The target is a galactose oxidase early set domain-containing protein from an unclassified Streptomyces.

Target sequence: MSGVPRAAQRYASTFQVATTTPGRVSKAVLVAPITSTHSVDTSQRRLELPIASRSGNNLVLRTPQSAKDAPPGFYMVFLLDDKGVPSTAQWVQLSPGA

Starting antibody Fv, numbered sequentially along each chain: VH: QVQLQESGPGLVAPSQSLSITCTVSGFSLTNDAVNWVRQPPGKGLEWLGMIFYNGSAYYNSALKSRLSISKDNSKSQVFLKMNSLHTDDTARYYCARLYQFIMTYWGQGTTVTVSS VL: DIVLTQSPASLSASVGETVTITCRASGNVDFLLAWYQQKQGKSPQLLVYYYTKLKDGVPSRFSGSGSGTQYSLKINSLQPDDFGSYYCQHFGAPYTFGGGTKLEIK

In silico complex, binder last:
Amino acid sequence: MSGVPRAAQRYASTFQVATTTPGRVSKAVLVAPITSTHSVDTSQRRLELPIASRSGNNLVLRTPQSAKDAPPGFYMVFLLDDKGVPSTAQWVQLSPGA
Amino acid sequence: QVQLQESGPGLVAPSQSLSITCTVSGFSLTNDAVNWVRQPPGKGLEWLGMIFYNGSAYYNSALKSRLSISKDNSKSQVFLKMNSLHTDDTARYYCARLYQFIMTYWGQGTTVTVSS
Amino acid sequence: DIVLTQSPASLSASVGETVTITCRASGNVDFLLAWYQQKQGKSPQLLVYYYTKLKDGVPSRFSGSGSGTQYSLKINSLQPDDFGSYYCQHFGAPYTFGGGTKLEIK
Repeated sequence: MSGVPRAAQRYASTFQVATTTPGRVSKAVLVAPITSTHSVDTSQRRLELPIASRSGNNLVLRTPQSAKDAPPGFYMVFLLDDKGVPSTAQWVQLSPGA
Repeated sequence: QVQLQESGPGLVAPSQSLSITCTVSGFSLTNDAVNWVRQPPGKGLEWLGMIFYNGSAYYNSALKSRLSISKDNSKSQVFLKMNSLHTDDTARYYCARLYQFIMTYWGQGTTVTVSS
Repeated sequence: DIVLTQSPASLSASVGETVTITCRASGNVDFLLAWYQQKQGKSPQLLVYYYTKLKDGVPSRFSGSGSGTQYSLKINSLQPDDFGSYYCQHFGAPYTFGGGTKLEIK
């Protein structure tokens, strides 16, 4: 995976990423930044991003609808295959923006 | 080629401060994150913290009050500072490039002994 | 914080044997796990990332597996070069290492 924009991404929006095997990508997952947590629900550190489209070597991923789902900041984005194994990962920044 | 090299004081007295420099080449600090890890003699690896390409730093919660990580992008250097040293801080200190969130490239490490 | 417990703490094995090292996490780490090898006197080197992916140049006789809180590194057909210490690592919040497993070859 490459081509994740360096600019902060808005909520309720999309962004494009490049991958050499877009047909093998089953999910995209957003993982919360490093925090000290012994929270009751550690699954809150991971959020699936819907894949809006697949075209050539590109995927269009949907960002979370609001900051309630994922607070603003930096996140790790992973593309997973059908066995749940990541291929590569990059940073993405979420912002309430304009 | 990616290279990281640590440089430190060798011997430091207790209660003083430790400063270690990691000089990098083969990649840009504006594109990648760097971690600090230490290893006491005969013991395992302990993650100390990291600095992201944008300058944000994160620390091991047990050591956070004593640690500071900074960098100078133009000099390709990352700095670790640790205050209020104890003899238990005697260790080999490594810097490592965080690529795809994993420590893929490591420096050779530098040994710091905290002793009176 | 996630605590990683490795077992065994040490083991001895002969060349040609198959060995398995385990890493148990205090909470779900999913795919956020890596394995490192450290030969005596050397820096750690990445072996496996995303719990099952081999770093380029790592022999295929190494394999990682697991899910949730329990993970394993398997070394088939043990070679003399495999002597050293092995560490699992969670690369999430926070980054943490297991206590290590020392592999001694008879």

All structures and binding changes are computational predictions, not measurements.

## Design 1: light D30E/A93W

Light D30, in CDR-L1, forms a salt bridge with target R46. Light A93, in CDR-L3, rests against target I34 and T35 and has a backbone hydrogen bond to R45. With D30E/A93W, the antibody is predicted to bind more weakly than the starting design, which remains the baseline. The complex cannot be modelled reliably. Glutamate keeps the charge, so tryptophan's bulk is a plausible cause, but neither mutation is isolated.

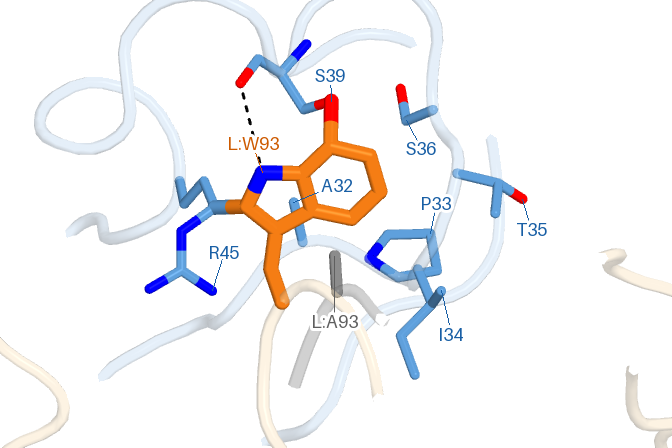
Light A93W near target I34, T35 and R45, with the old side chain gray, the new one orange and target residues blue. Throughout, dashed lines are the polar contacts of just the one model drawn; some don't hold up in repeat predictions, and the text doesn't count them.

## Design 2: heavy M50S, light Y50G

Heavy M50, in CDR-H2, contacts target I34, while light Y50, in CDR-L2, lies against F78 and P86. Shortening both reduces predicted binding and leaves the pose uncertain. The likely cost is lost nonpolar surface against these hydrophobic residues.

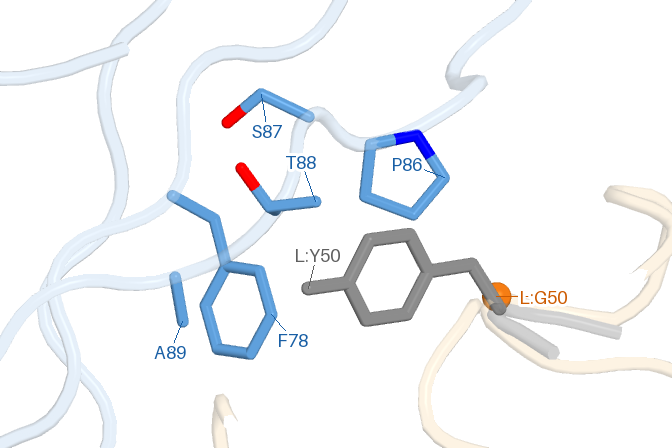
Light Y50G beside target F78 and P86.

## Design 3: heavy N54L/F101I, light H90Y/G92E

Heavy N54 touches target F74, and heavy F101, in CDR-H3, sits among M76, F78, A89, Q90 and W91. Light H90 and G92 only graze target R45 and I34, respectively. Together, the four mutations are expected to reduce affinity sharply. No dependable pose emerges. Branched isoleucine may fill the phenylalanine's site poorly, but any of the changes could contribute.

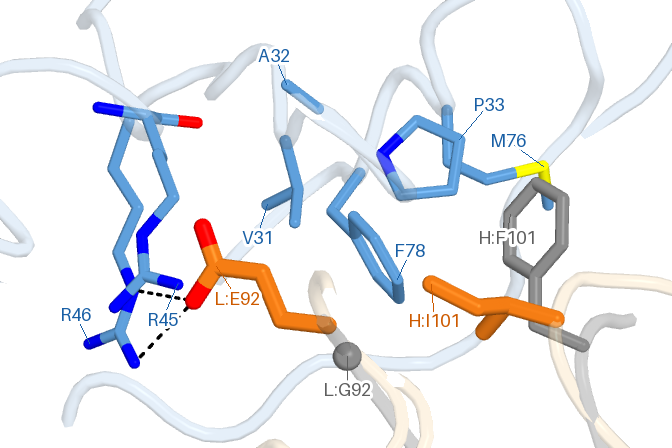
Heavy F101I and light G92E with target P33, R45, M76 and F78.

## Design 4: light L32V

Light L32, in CDR-L1, nestles against target V31 and F78. Predicted binding is reduced with L32V. Valine only brushes V31 and loses F78, and light A93 loses target T35. The shorter side chain apparently cannot span this hydrophobic patch.

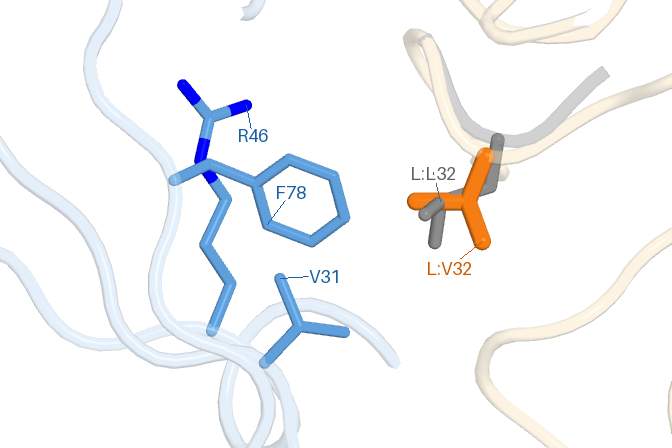
Light L32V beside target V31 and F78.

## Design 5: heavy Q100P

Heavy Q100, in CDR-H3, leans on target T88. Q100P leaves predicted binding essentially unchanged and is not kept. The proline's backbone accepts a hydrogen bond from target W91, while light A93 loses its bond to R45. The gain and loss may cancel.

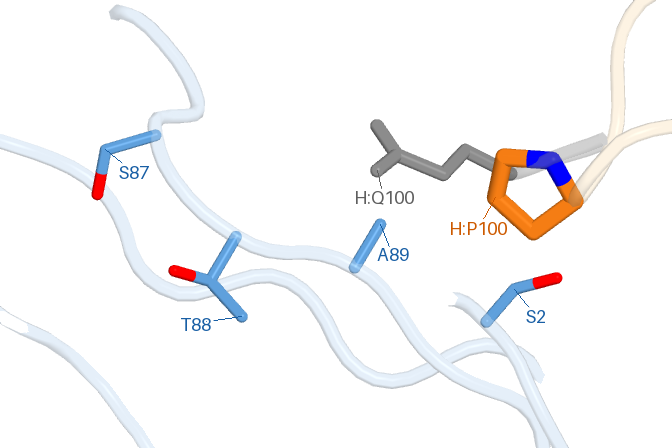
Heavy Q100P near target T88 and A89.

## Design 6: heavy F101L

Leucine replaces heavy F101, whose ring contacts target M76, F78 and A89 through W91. Predicted binding is about the same, and the baseline stands. Leucine retains M76, F78 and W91 and trades A89 and Q90 for V31 and P33. Heavy L98 and Q100 gain target W91 and A89, respectively. An aromatic ring thus seems dispensable here.

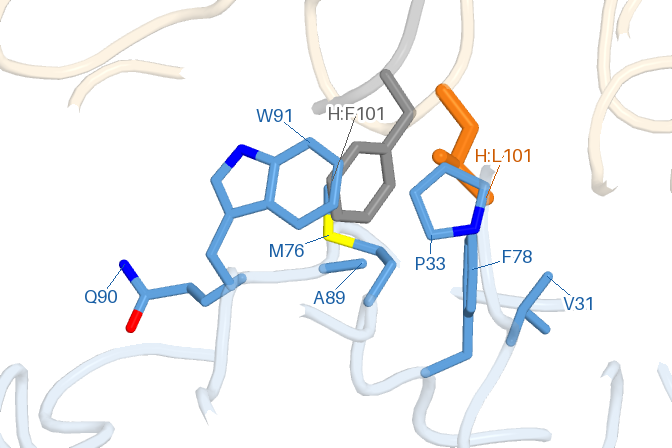
Heavy F101L among target V31, P33, M76, F78 and W91.

## Design 7: heavy M50N, light G92V

Heavy M50 rests on target I34, which light G92 approaches only loosely. The double mutant is predicted to bind much more weakly, and its placement is unresolved. Polar asparagine may be a poor partner for I34, or valine's branching may strain CDR-L3.

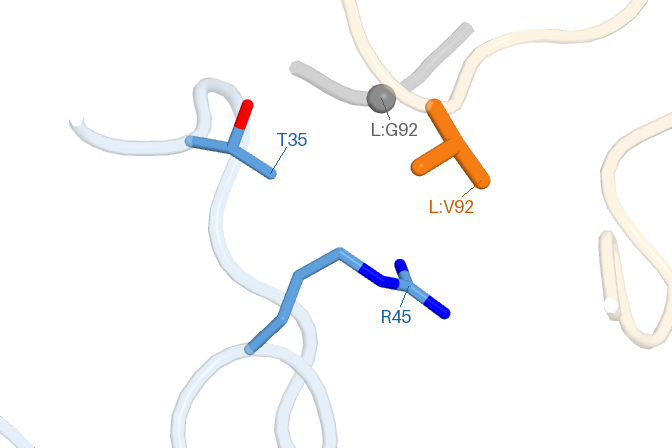
Light G92V near target T35 and R45.

## Design 8: heavy F101Q, light Y50E

Heavy F101 and light Y50 both contact target F78, with F101 also covering M76 and W91, and Y50 covering P86. Substituting glutamine and glutamate greatly reduces predicted binding. The model settles on no clear pose. Burying polar groups against this oily surface probably costs hydration without supplying compensating bonds.

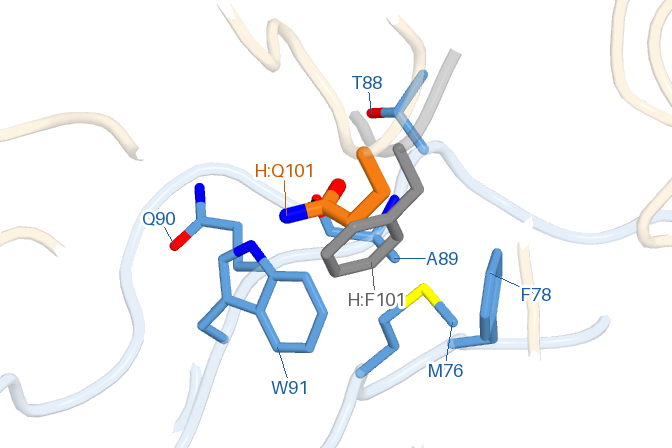
Heavy F101Q with target M76, F78 and W91.

## Design 9: heavy Y58T/F101Y

Heavy Y58, in CDR-H2, skims target I34, and heavy F101 occupies the site lined by M76, F78 and W91. Y58T/F101Y is expected to reduce affinity. The resulting pose is unreliable. The added hydroxyl at 101 may lack room or a partner, though losing the ring at 58 could also matter.

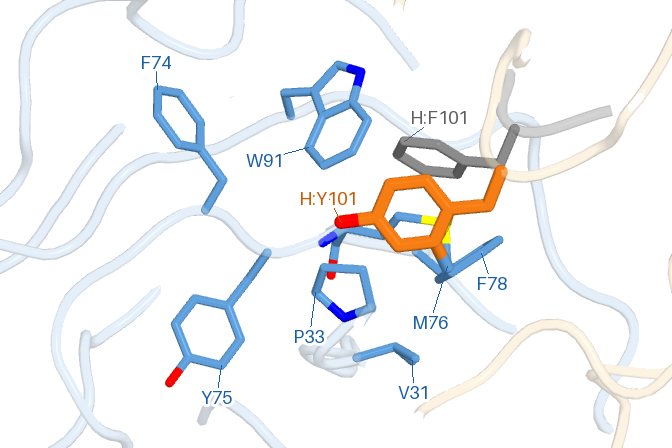
Heavy F101Y with target P33, M76, F78 and W91.

## Design 10: heavy T30L, light T52N

Heavy T30, in CDR-H1, hydrogen-bonds through its backbone to target R6, and light T52 touches target V85. The pair leaves predicted binding roughly unchanged and is set aside. Leucine preserves the backbone bond, which needs no particular side chain. Light N52 has no persistent contact, and light F31 exchanges target F78, L80 and P86 for G84. The contacts do not explain why these losses cost so little.

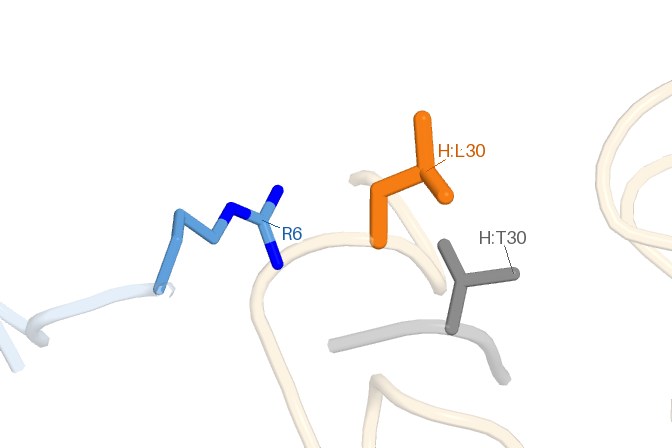
Heavy T30L beside target R6.

## Design 11: light L32D

L32D places aspartate where light L32 meets target V31 and F78. Predicted binding is strongly reduced, with no trustworthy pose. A carboxylate is probably costly to bury between these nonpolar residues. Together with L32V, this suggests that the position needs both reach and hydrophobicity.

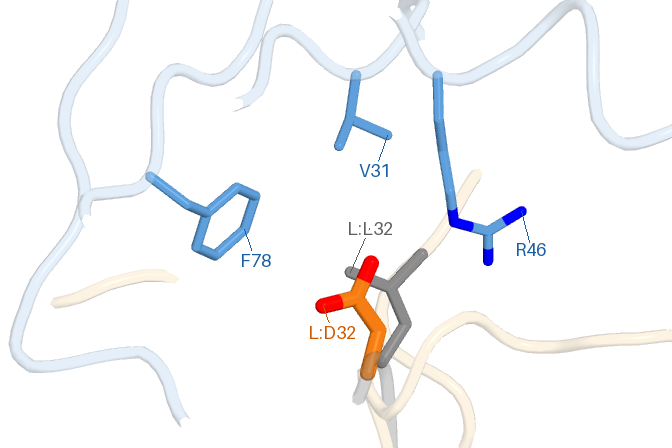
Light L32D overlaid on the baseline pose, with target V31, R46 and F78.

## Design 12: heavy N54Y

Heavy N54, in CDR-H2, lies against target F74. With N54Y, predicted binding is effectively unchanged, so asparagine stays. Tyrosine keeps the F74 contact. Heavy F101 gains target V31 but loses A89 and Q90, and light L32 loses F78. The larger ring seems to redistribute contacts without a net benefit.

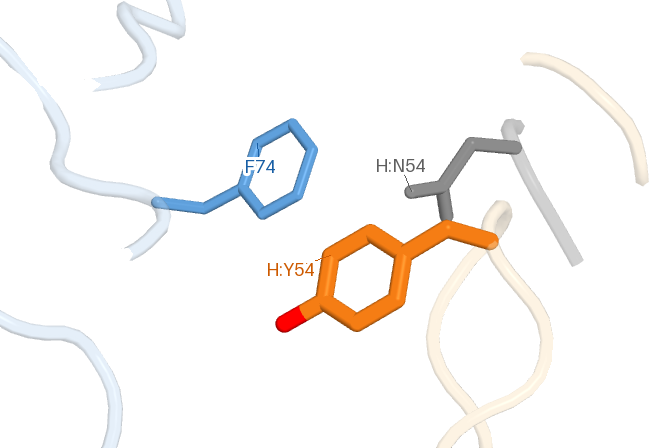
Heavy N54Y beside target F74.

## Design 13: heavy F101G, light G92L/A93G/P94G

Heavy F101 fills the site around target M76, F78 and W91. In CDR-L3, light G92 and P94 sit loosely by target I34, P94 also grazes T35, and A93 contacts both and bonds to R45. The combination is predicted to bind more tightly and becomes the baseline.

Heavy G101 retains only a faint M76 contact. Light L92 now meets target R45, while light G93 and G94 form backbone-to-backbone hydrogen bonds with target A32 and P33, respectively. Light F91 gains target M76, and light Y95 gains P33. Removing the ring and adding flexibility may let CDR-L3 settle closer, though no single mutation can be credited.

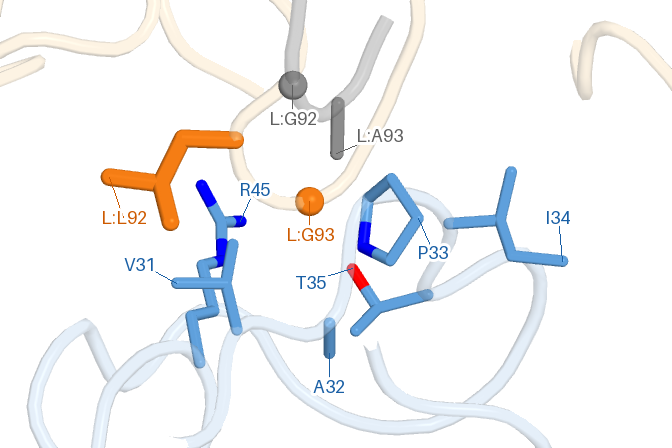
Light A93G and G92L with target A32, P33, I34 and R45.

## Design 14: heavy Q100E

Heavy Q100 still contacts target T88 in the new baseline. Predicted binding is virtually unchanged by Q100E, which is not adopted. Glutamate makes the same contact, suggesting that its similar shape suffices and its charge matters little.

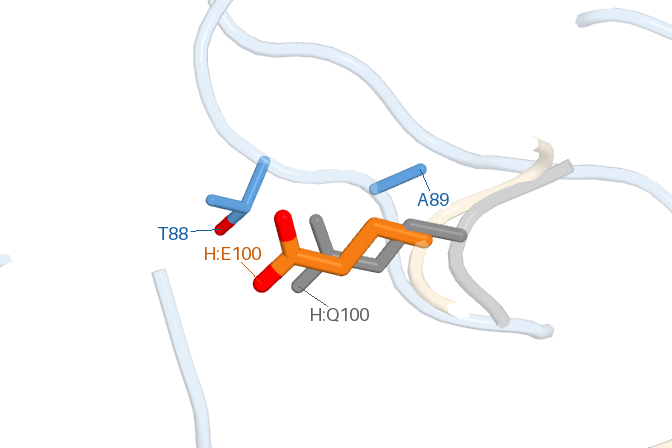
Heavy Q100E beside target T88 and A89.

## Design 15: heavy G101R, light D30G/F31I/Y95R

Heavy G101 lies just within reach of target M76. Light D30 pairs with target R46, light F31 covers F78, L80 and P86, and light Y95 contacts P33 and I34. This design is predicted to bind far more weakly, and no pose is well supported. It removes a salt bridge and two rings while introducing two arginines near hydrophobic surface, all plausible costs.

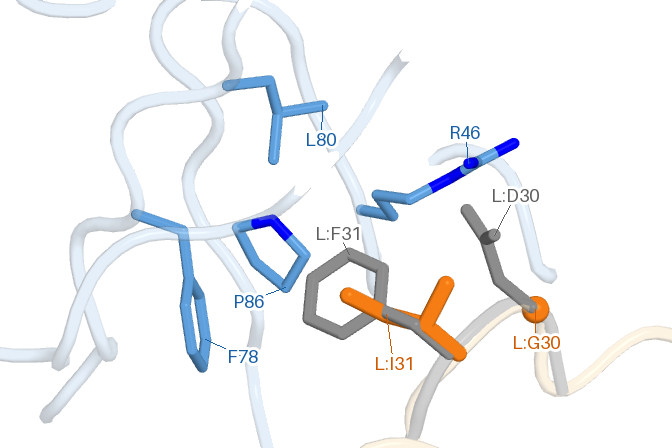
Light F31I and D30G overlaid on the baseline pose, with target R46, F78, L80 and P86.

## Design 16: heavy Q100P

Proline again replaces heavy Q100 and its contact with target T88, now next to heavy G101. Predicted binding is improved, and the mutation joins the baseline. Proline fits against target M76, A89, Q90 and W91, and heavy Y99 gains a hydrogen bond to the A89 backbone. Heavy F101 originally touched all four residues, so its removal probably opened space that was unavailable in design 5.

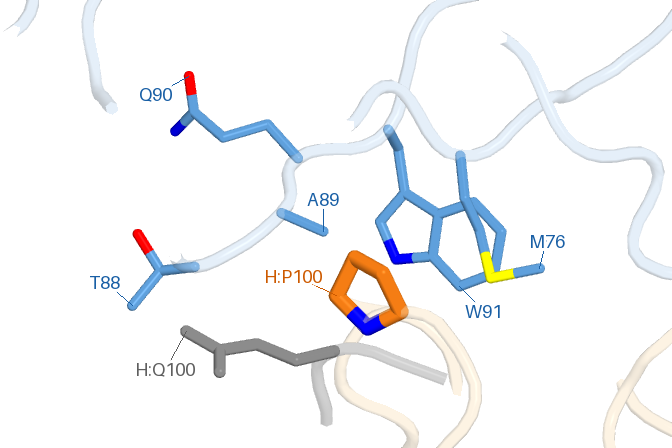
Heavy Q100P with target M76, A89, Q90 and W91.

## Design 17: heavy Y53W/L98D

In the baseline, heavy Y53 in CDR-H2 contacts target F74, and heavy L98 in CDR-H3 contacts W91. Y53W/L98D is expected to enhance affinity and is carried forward.

Heavy W53 spans target R6, F74 and W91 and hydrogen-bonds to the R6 backbone, while heavy D98 accepts a hydrogen bond from W91. Heavy N54 trades target F74 for a bond to Q93, and heavy Y58 gains T35. Light Y50 takes over the A89 backbone bond from heavy Y99, and light F31 loses target V29. The broader ring and new polar pairings plausibly help, but the mutations' separate effects are unknown.

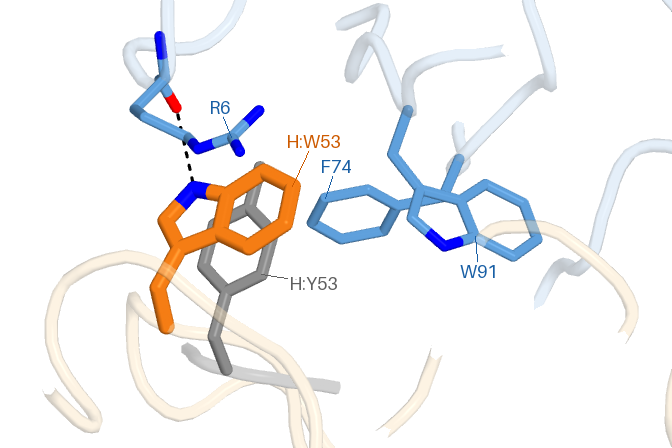
Heavy Y53W with target R6, F74 and W91.

## Design 18: light D30S/T52S

Light D30 holds its salt bridge to target R46, whereas light T52 now has no stable target contact. D30S/T52S reduces predicted binding. Light S30 makes only a hydrogen bond to R46, and S52 remains unengaged. Heavy Y58 and Y99 lose target T35 and T88, despite gains at F74, W91 and A32. Loss of the charge pair is the likeliest cause, although it is not isolated.

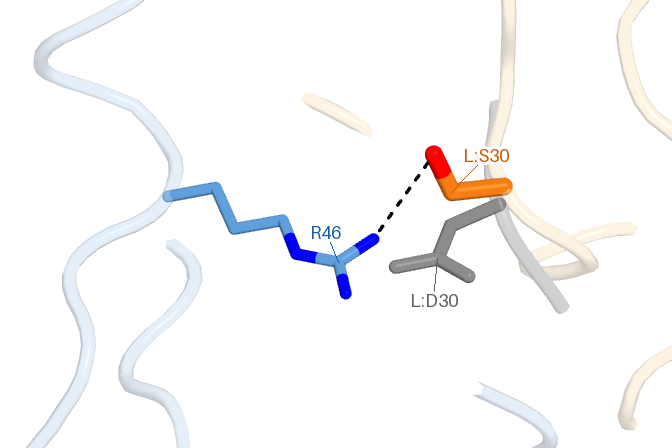
Light D30S beside target R46, with the earlier binder overlaid on the new pose.

## Final design and target preferences

Design 17 is the best overall, with a confidently modelled interface, and is predicted to bind much more tightly than the start. It carries heavy Y53W/L98D/Q100P/F101G and light G92L/A93G/P94G.

Final sequence: VH: QVQLQESGPGLVAPSQSLSITCTVSGFSLTNDAVNWVRQPPGKGLEWLGMIFWNGSAYYNSALKSRLSISKDNSKSQVFLKMNSLHTDDTARYYCARDYPGIMTYWGQGTTVTVSS VL: DIVLTQSPASLSASVGETVTITCRASGNVDFLLAWYQQKQGKSPQLLVYYYTKLKDGVPSRFSGSGSGTQYSLKINSLQPDDFGSYYCQHFLGGYTFGGGTKLEIK

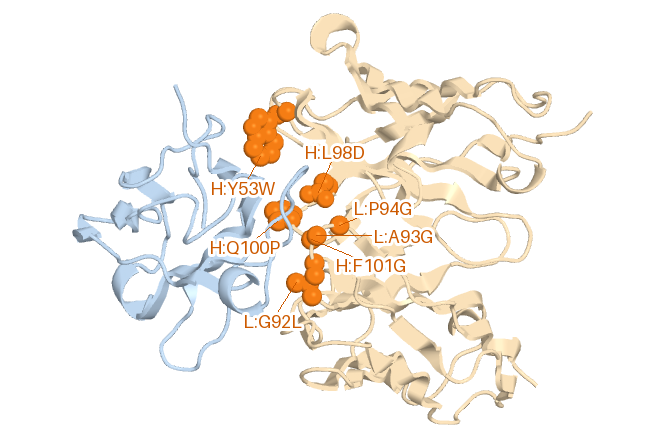
The final complex, with the target pale blue, the binder pale orange and side chains that differ from the start as orange spheres.

The predictions favor nonpolar coverage of target V31, I34, F74, M76, F78 and W91. Leucine at light 32 reaches V31, M76 and F78, supported by aromatic residues at light 31, 50 and 91. Rings at heavy 52, 53 and 58 cover the region around I34, F74 and W91. Proline at heavy 100 is favored once heavy 101 is glycine and CDR-L3 carries L92, G93 and G94.

The favored polar groups have specific partners: acidic light D30 with target R46, heavy D98 with W91, and heavy N54 with Q93. The predictions argue against shortening or charging light 32 and, less certainly because the mutations came in combination, against bulk at light 93, polar side chains at heavy 50 or 101, and losing the ring at light 50 or the charge at light 30.